# Reading a nanobody interface, swap by swap

The surface this nanobody covered in its model was a stretch of β-strands and a neighbouring loop, where greasy side chains lay among polar and acidic ones. It belongs to a carboxypeptidase-like regulatory domain-containing protein from Terrisporobacter. All structures and outcomes here came from computation, and none was measured.

Target sequence: MSNNPTLITGTITDENNKYVSKAVIQLVQIDKNLNIITDLGFTLSDINGKYQFVIDAYSDMFYEFTIFPPLQA

Starting nanobody: QVQLVETGGGLVQPGGSLKLSCAASGSISYILSSGWYRQAPGKQRELVATMFGGGRTNSEDSVKGRFTISRDNAKNTVYLQMNSLKPEDTAVYYCNALIYSDGIGDYWGQGTQVTVSS

Structure prediction before any mutation:
Amino acid sequence: MSNNPTLITGTITDENNKYVSKAVIQLVQIDKNLNIITDLGFTLSDINGKYQFVIDAYSDMFYEFTIFPPLQA
Amino acid sequence: QVQLVETGGGLVQPGGSLKLSCAASGSISYILSSGWYRQAPGKQRELVATMFGGGRTNSEDSVKGRFTISRDNAKNTVYLQMNSLKPEDTAVYYCNALIYSDGIGDYWGQGTQVTVSS
């Protein structure tokens, strides 16, 4: 059985539409039937505010993102 | 130079309660996810409970309804409330956390002994 990987991308901007780099994005997979949550990982937004995940996505699962602001220097 | 320190372990009778604390010290900004593991003598370390960055939690079936993971972000502390303790809960309990400080790092405490004995 083969799965096609799914590319998930996004862009983090502030209220002035400026790119936000070094935000942390966490992705979790939720199986609502079994009440199981799986950590799919963390990534950081780049200088253009972009982030991505490459995952095996399933139609019977839910996916939730949590965004943490960048660290202050 | 982030450190995790567990406290709150000890000897307790069956049916009793303990609250474990895991305090993160050093230069940290966020606890991104955290969890509690335990290891009984002669057994493999097993996951007990997890808290994800968004606040969702999982618990192992054997402790579900008895153990509750929580956190206090102002104190950079994660807790495990352990109720209705049984002798099979006897183990060294370890906290684990993924922490954003000068990057994202995975940290473990030294462990705290919990002994449930009549």

Numbering runs sequentially along each chain, without an antibody scheme. At the start, the nanobody's first binding loop, CDR1, lay against target Val24, Phe42, Phe68 and the loop around Leu71. CDR2 covered Gln26, Val28, Ile30, Ile37, Asp39 and Glu64, while CDR3 reached Lys22, Val24, Phe42, Leu44 and Leu71. A script chose the swaps, and each variant was built on and compared with the running best. Swapped residues are always the binder's.

## 1. Leu98 to Arg

This CDR3 swap was predicted to strengthen binding, and it became the running best. Leu98 had packed against target Phe42, and Arg did the same. The contacts alone did not explain the gain, though arginine's long stem can lie on a ring while its positive tip may suit a surface carrying acids such as Asp39.

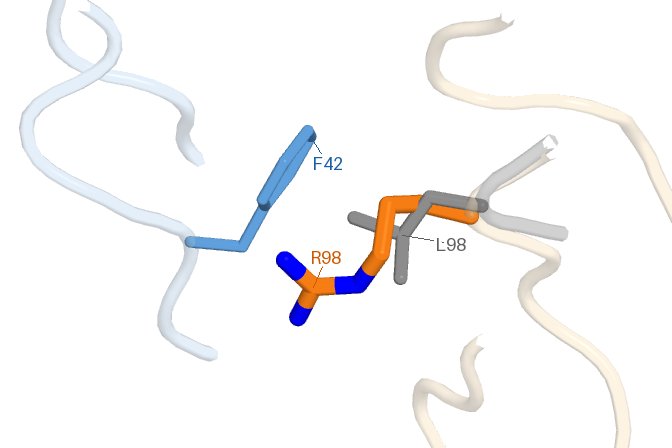
Leu98 to Arg beside target Phe42, with the old side chain gray, the new one orange and target residues blue. Only one of the repeated predictions is pictured each time, with dashes for its possible hydrogen bonds; only those that persist from model to model count as bonds in the text.

## 2. Tyr30 to Phe, Arg98 to Lys

The pair underperformed in silico and was dropped. In CDR1, Tyr30 had packed on target Phe68 and Leu71 and hydrogen-bonded to the Pro69 backbone. Phe, lacking the hydroxyl, only packed on Pro69. Lys98 still touched Phe42, but without arginine's flat tip. Either change could have been responsible.

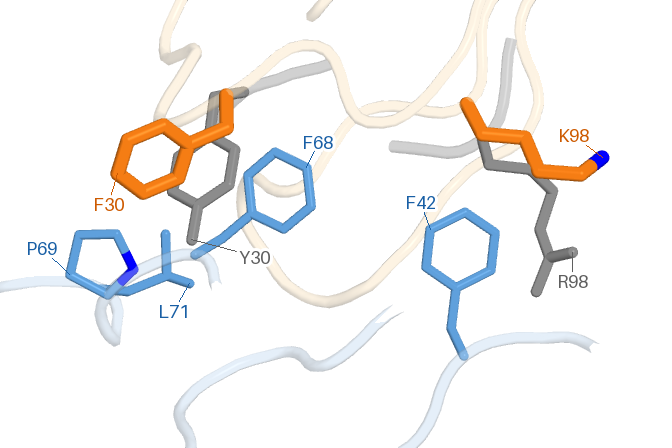
Tyr30 to Phe and Arg98 to Lys, with target Phe42, Phe68, Pro69 and Leu71.

## 3. Ser33 to Lys

The ranking hardly moved, so Ser33 stayed. This CDR1 serine had only grazed target Phe42, whereas Lys formed a salt bridge with Asp39. Next door, binder Leu32 gained a backbone hydrogen bond to Gln26 but lost its packing on Phe42, a trade that may have cancelled any benefit.

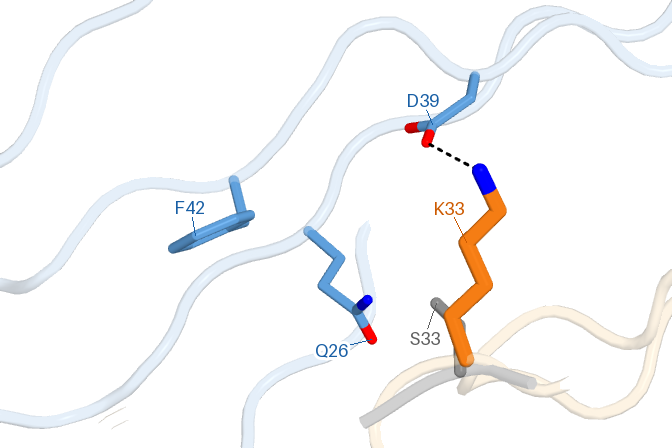
Ser33 to Lys, with target Gln26, Asp39 and Phe42.

## 4. Phe52 to Leu, Arg56 to Trp

These CDR2 swaps ranked far lower and were discarded. Phe52 had covered target Val28, Ile37 and Asp39, while Arg56 lay across Ile30 and Ile37 and formed a salt bridge with Glu64. The variant could not be placed reliably on the target. Losing a ring at one position and a charge at the other plausibly undermined this patch.

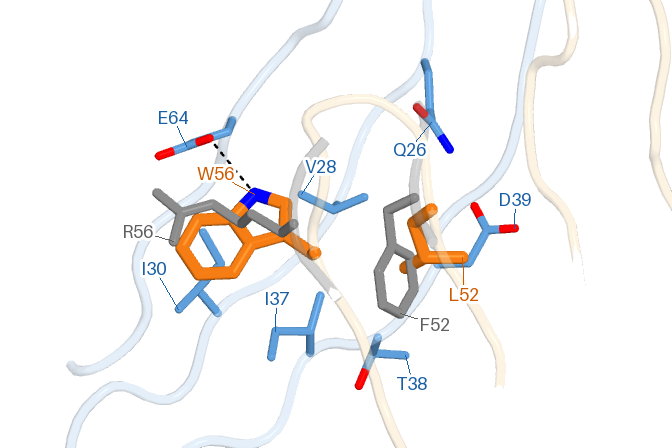
Phe52 to Leu and Arg56 to Trp, with target residues including Val28, Ile30, Ile37, Asp39 and Glu64.

## 5. Thr57 to Ser, Tyr100 to Thr

Predicted binding was about the same, and neither swap was kept. CDR2 position 57 just brushed target Ile37 either way. In CDR3, Tyr100 had packed on Val24, Leu44 and Leu71 and hydrogen-bonded to the Lys22 backbone, but Thr kept only Leu71. Some other contacts went too, while binder Ser101 gained a backbone hydrogen bond with Gln72. The tyrosine seemed less important than its contacts implied.

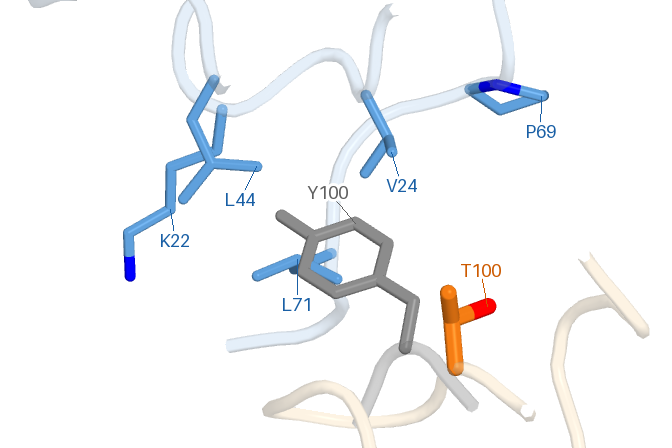
Tyr100 to Thr, with target Lys22, Val24, Leu44, Pro69 and Leu71.

## 6. Ser33 to Ala, Tyr100 to Arg

This variant ranked level with the running best and was set aside. Ala33 traded a faint touch on target Phe42 for one on Gln26. Arg100 held Val24 and Leu71 but let go of Lys22 and Leu44. Elsewhere, binder Arg98 gained a salt bridge to Asp39 and Leu32 a backbone bond to Gln26, perhaps offset by lost packing on Phe42 and Leu71.

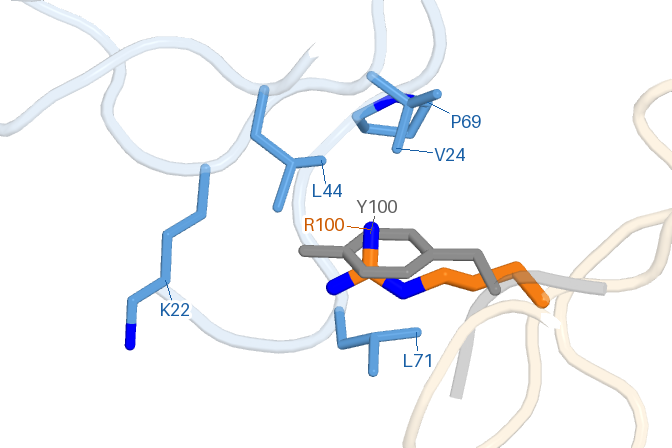
Tyr100 to Arg, with target Lys22, Val24, Leu44, Pro69 and Leu71.

## 7. Ser33 to Lys, Tyr100 to Ala

Together these outperformed the running best in silico, and both were carried forward. Lys33 and Arg98 each formed a salt bridge with target Asp39, and binder Leu32 bonded to Gln26 while keeping Phe42. Ala100 scarcely reached Leu71, which binder Ile104 picked up as Tyr30 left it. Lys33 alone had made no difference, so removing the bulky ring may have let the loops settle, although Ala100 was never tested by itself.

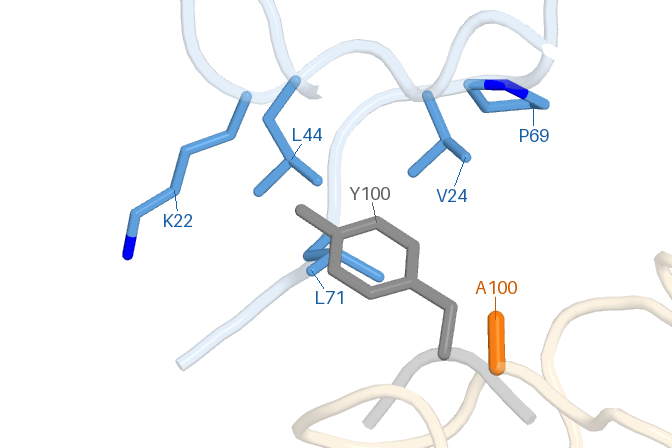
Tyr100 to Ala, with target Lys22, Val24, Leu44, Pro69 and Leu71.

## 8. Gly53 to Asp

Adding a side chain here in CDR2 was predicted to weaken binding, so Gly remained. Its backbone had hydrogen-bonded to target Gln26, while Asp lost that bond and pressed on Phe68. Binder Leu32 shifted from Val24 and Phe42 toward Gln26, which Arg98 also reached. There appeared to be little spare room.

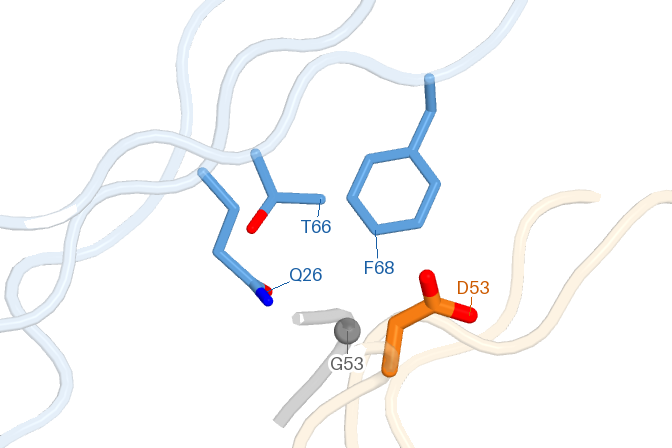
Gly53 to Asp, with target Gln26, Thr66 and Phe68.

## 9. Tyr30 to Phe, Asp102 to His

The result was a tie in silico, and the running best stood. Phe30 lost the hydrogen bond to target Pro69 but still packed on it and Phe68, and added Val24. In CDR3, Asp102 had skimmed Gln72, whereas His bonded to the Ala73 backbone. The hydroxyl at position 30 looked dispensable here, unless His102 made up for it.

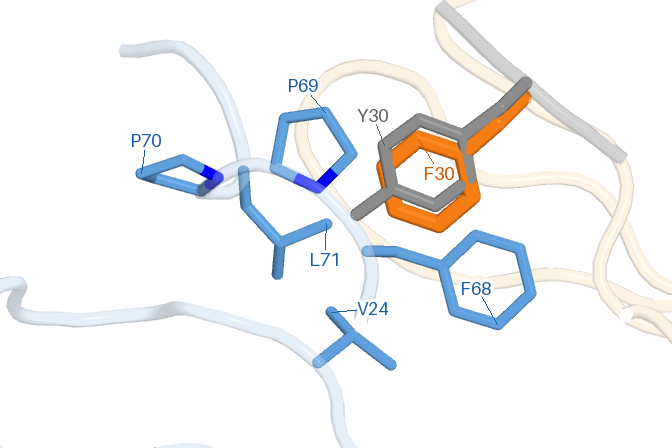
Tyr30 to Phe, with target Val24, Phe68, Pro69, Pro70 and Leu71.

## 10. Gly53 to Asn, Ile104 to Tyr

This combination underperformed badly in silico and was dropped. Gly53 had bonded to target Gln26, and Ile104 in CDR3 had nestled against Val24, Phe42 and Leu71. No trustworthy bound arrangement emerged. Both swaps added bulk, so crowding was a reasonable suspect, though the blame could not be divided.

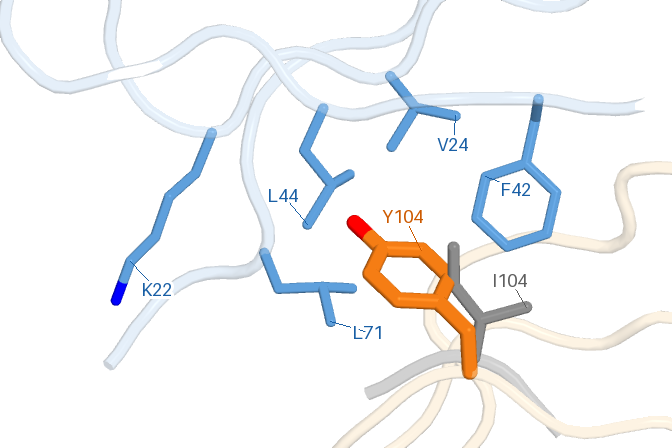
Ile104 to Tyr, with target Lys22, Val24, Phe42, Leu44 and Leu71.

## 11. Gly53 to Lys

Lysine ranked far lower than glycine and was not kept. Like Asp, it met target Phe68, gave up the backbone bond to Gln26 and left binder Leu32 off Val24 and Phe42. Opposite charges had caused the same rearrangement, suggesting that the trouble lay in having a sizeable side chain at all.

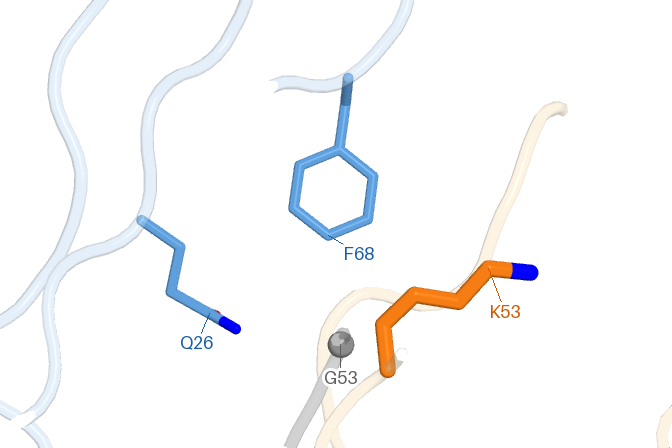
Gly53 to Lys, with target Gln26 and Phe68.

## 12. Asp102 to Asn

Removing this charge left predicted binding essentially unchanged, and Asp stayed. It had only skimmed target Gln72, and Asn made similarly faint contact with Leu71, Gln72 and Ala73. The position seemed too peripheral for its charge to matter.

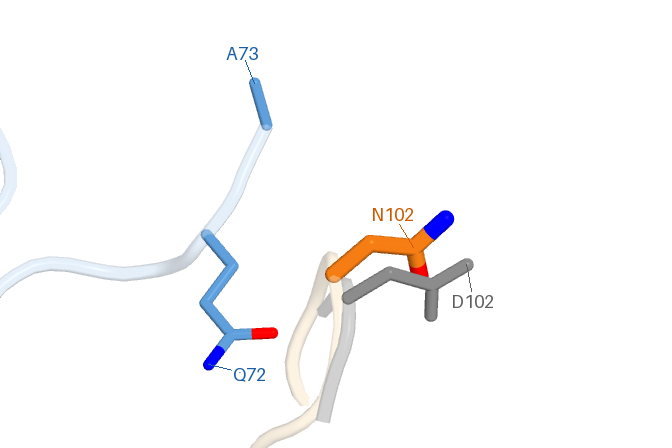
Asp102 to Asn, with target Gln72 and Ala73.

## 13. Arg56 to Tyr, Ile104 to Leu

The double swap ranked lower and went no further. Tyr56 kept the packing on target Ile30, Ile37 and Glu64 but could not form the salt bridge. Leu104 held Phe42 and Leu71 but missed Val24. Binder Arg98 also lost its bridge to Asp39, and extra packing on Gln26 apparently did not repay these losses.

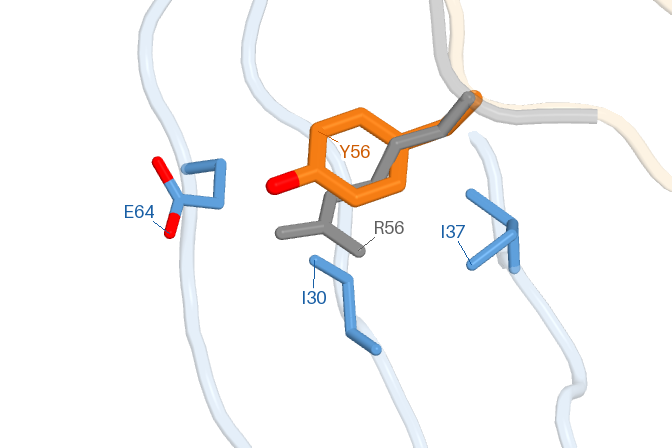
Arg56 to Tyr, with target Ile30, Ile37 and Glu64.

## 14. Ser101 to Tyr

This CDR3 swap was predicted to strengthen binding and joined the running best. Ser had barely reached target Gln72, whereas Tyr packed against it and made a backbone-to-backbone hydrogen bond. Binder Asp102 also settled on Gln72 and Phe52 on Gln26, while Ile104 left Leu71. The broad ring may have helped hold CDR3 against the target's loop.

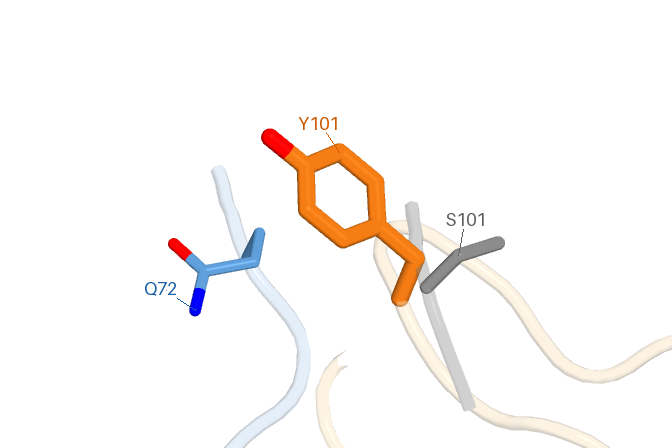
Ser101 to Tyr beside target Gln72.

## 15. Gly103 to Val

Valine ranked about the same, so glycine was retained. Both made only glancing contact with target Leu71, although binder Ile104 regained its packing there. This CDR3 position seemed to have room for a side chain but little use for one.

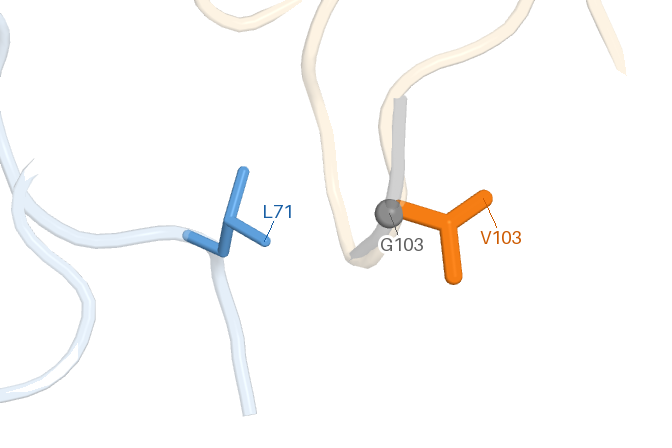
Gly103 to Val beside target Leu71.

## 16. Ser29 to Thr, Leu32 to Glu

These CDR1 swaps were predicted to weaken binding sharply and were discarded. Ser29 had hydrogen-bonded to target Gln72. Leu32 had sat among Val24, Phe42 and Phe68, with its backbone bonded to Gln26. The variant's placement was too uncertain to read contacts from. Burying a charge in that greasy spot was the likelier problem, but neither swap was tested alone.

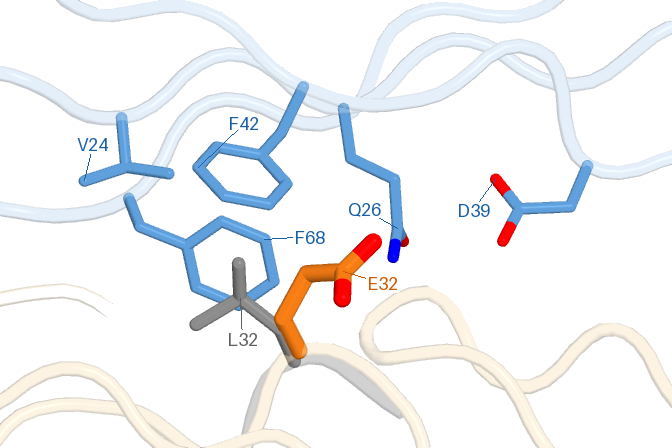
Leu32 to Glu, laid onto the earlier design's pose, with target Val24, Gln26, Asp39, Phe42 and Phe68.

## 17. Ile104 to Thr

Threonine underperformed in silico, and Ile stayed. Ile104 had packed on target Val24 and Phe42, but the smaller, more polar Thr lost both and merely grazed Leu71. Binder Phe52 also came away from Gln26. The patch apparently needed isoleucine's hydrophobic reach.

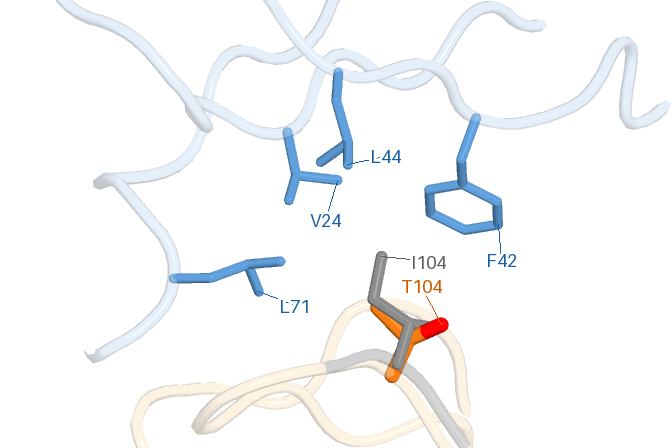
Ile104 to Thr, with target Val24, Phe42, Leu44 and Leu71.

## The resulting design

The overall best was variant 14, carrying Ser33 to Lys, Leu98 to Arg, Tyr100 to Ala and Ser101 to Tyr. It ranked far higher than the start, and its interface was modelled with confidence.

Final nanobody: QVQLVETGGGLVQPGGSLKLSCAASGSISYILKSGWYRQAPGKQRELVATMFGGGRTNSEDSVKGRFTISRDNAKNTVYLQMNSLKPEDTAVYYCNARIAYDGIGDYWGQGTQVTVSS

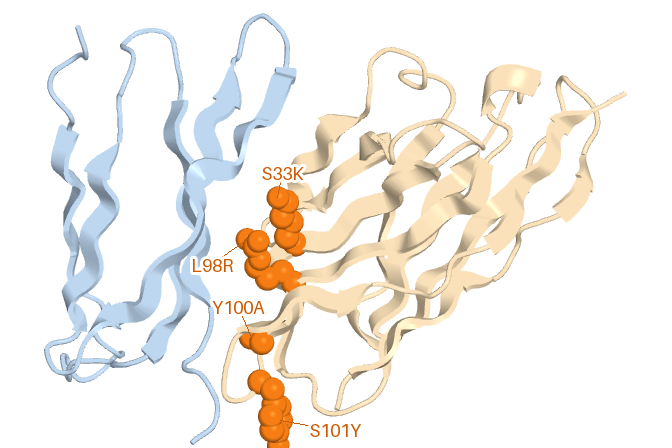
The whole final complex, with the target pale blue, the binder pale orange and side chains that differ from the start as orange spheres.

## What this target wants

The predictions favor hydrophobic cover for target Val24, Phe42 and Phe68, supplied by binder Leu32, Ile104 and an aromatic ring at position 30. Beside that patch, they favor glycine at binder position 53, with its backbone bonded to target Gln26.

They also favor long, positive side chains near the target's acids: Lys33 and Arg98 at Asp39, and Arg56 at Glu64. Binder Phe52 and Asn58 complete the cover around target Ile37, though their individual contributions were not isolated. At the target's loop, the predictions favor Tyr101 against Gln72, and a small residue at position 100 when paired with Lys33. Binder positions 57, 102 and 103 tolerated the changes tried.

The clearest things to avoid are a sizeable side chain at binder position 53 and a small polar one at 104. Paired swaps also argue, less directly, against a charge at 32 and against trading Arg56 for an aromatic ring.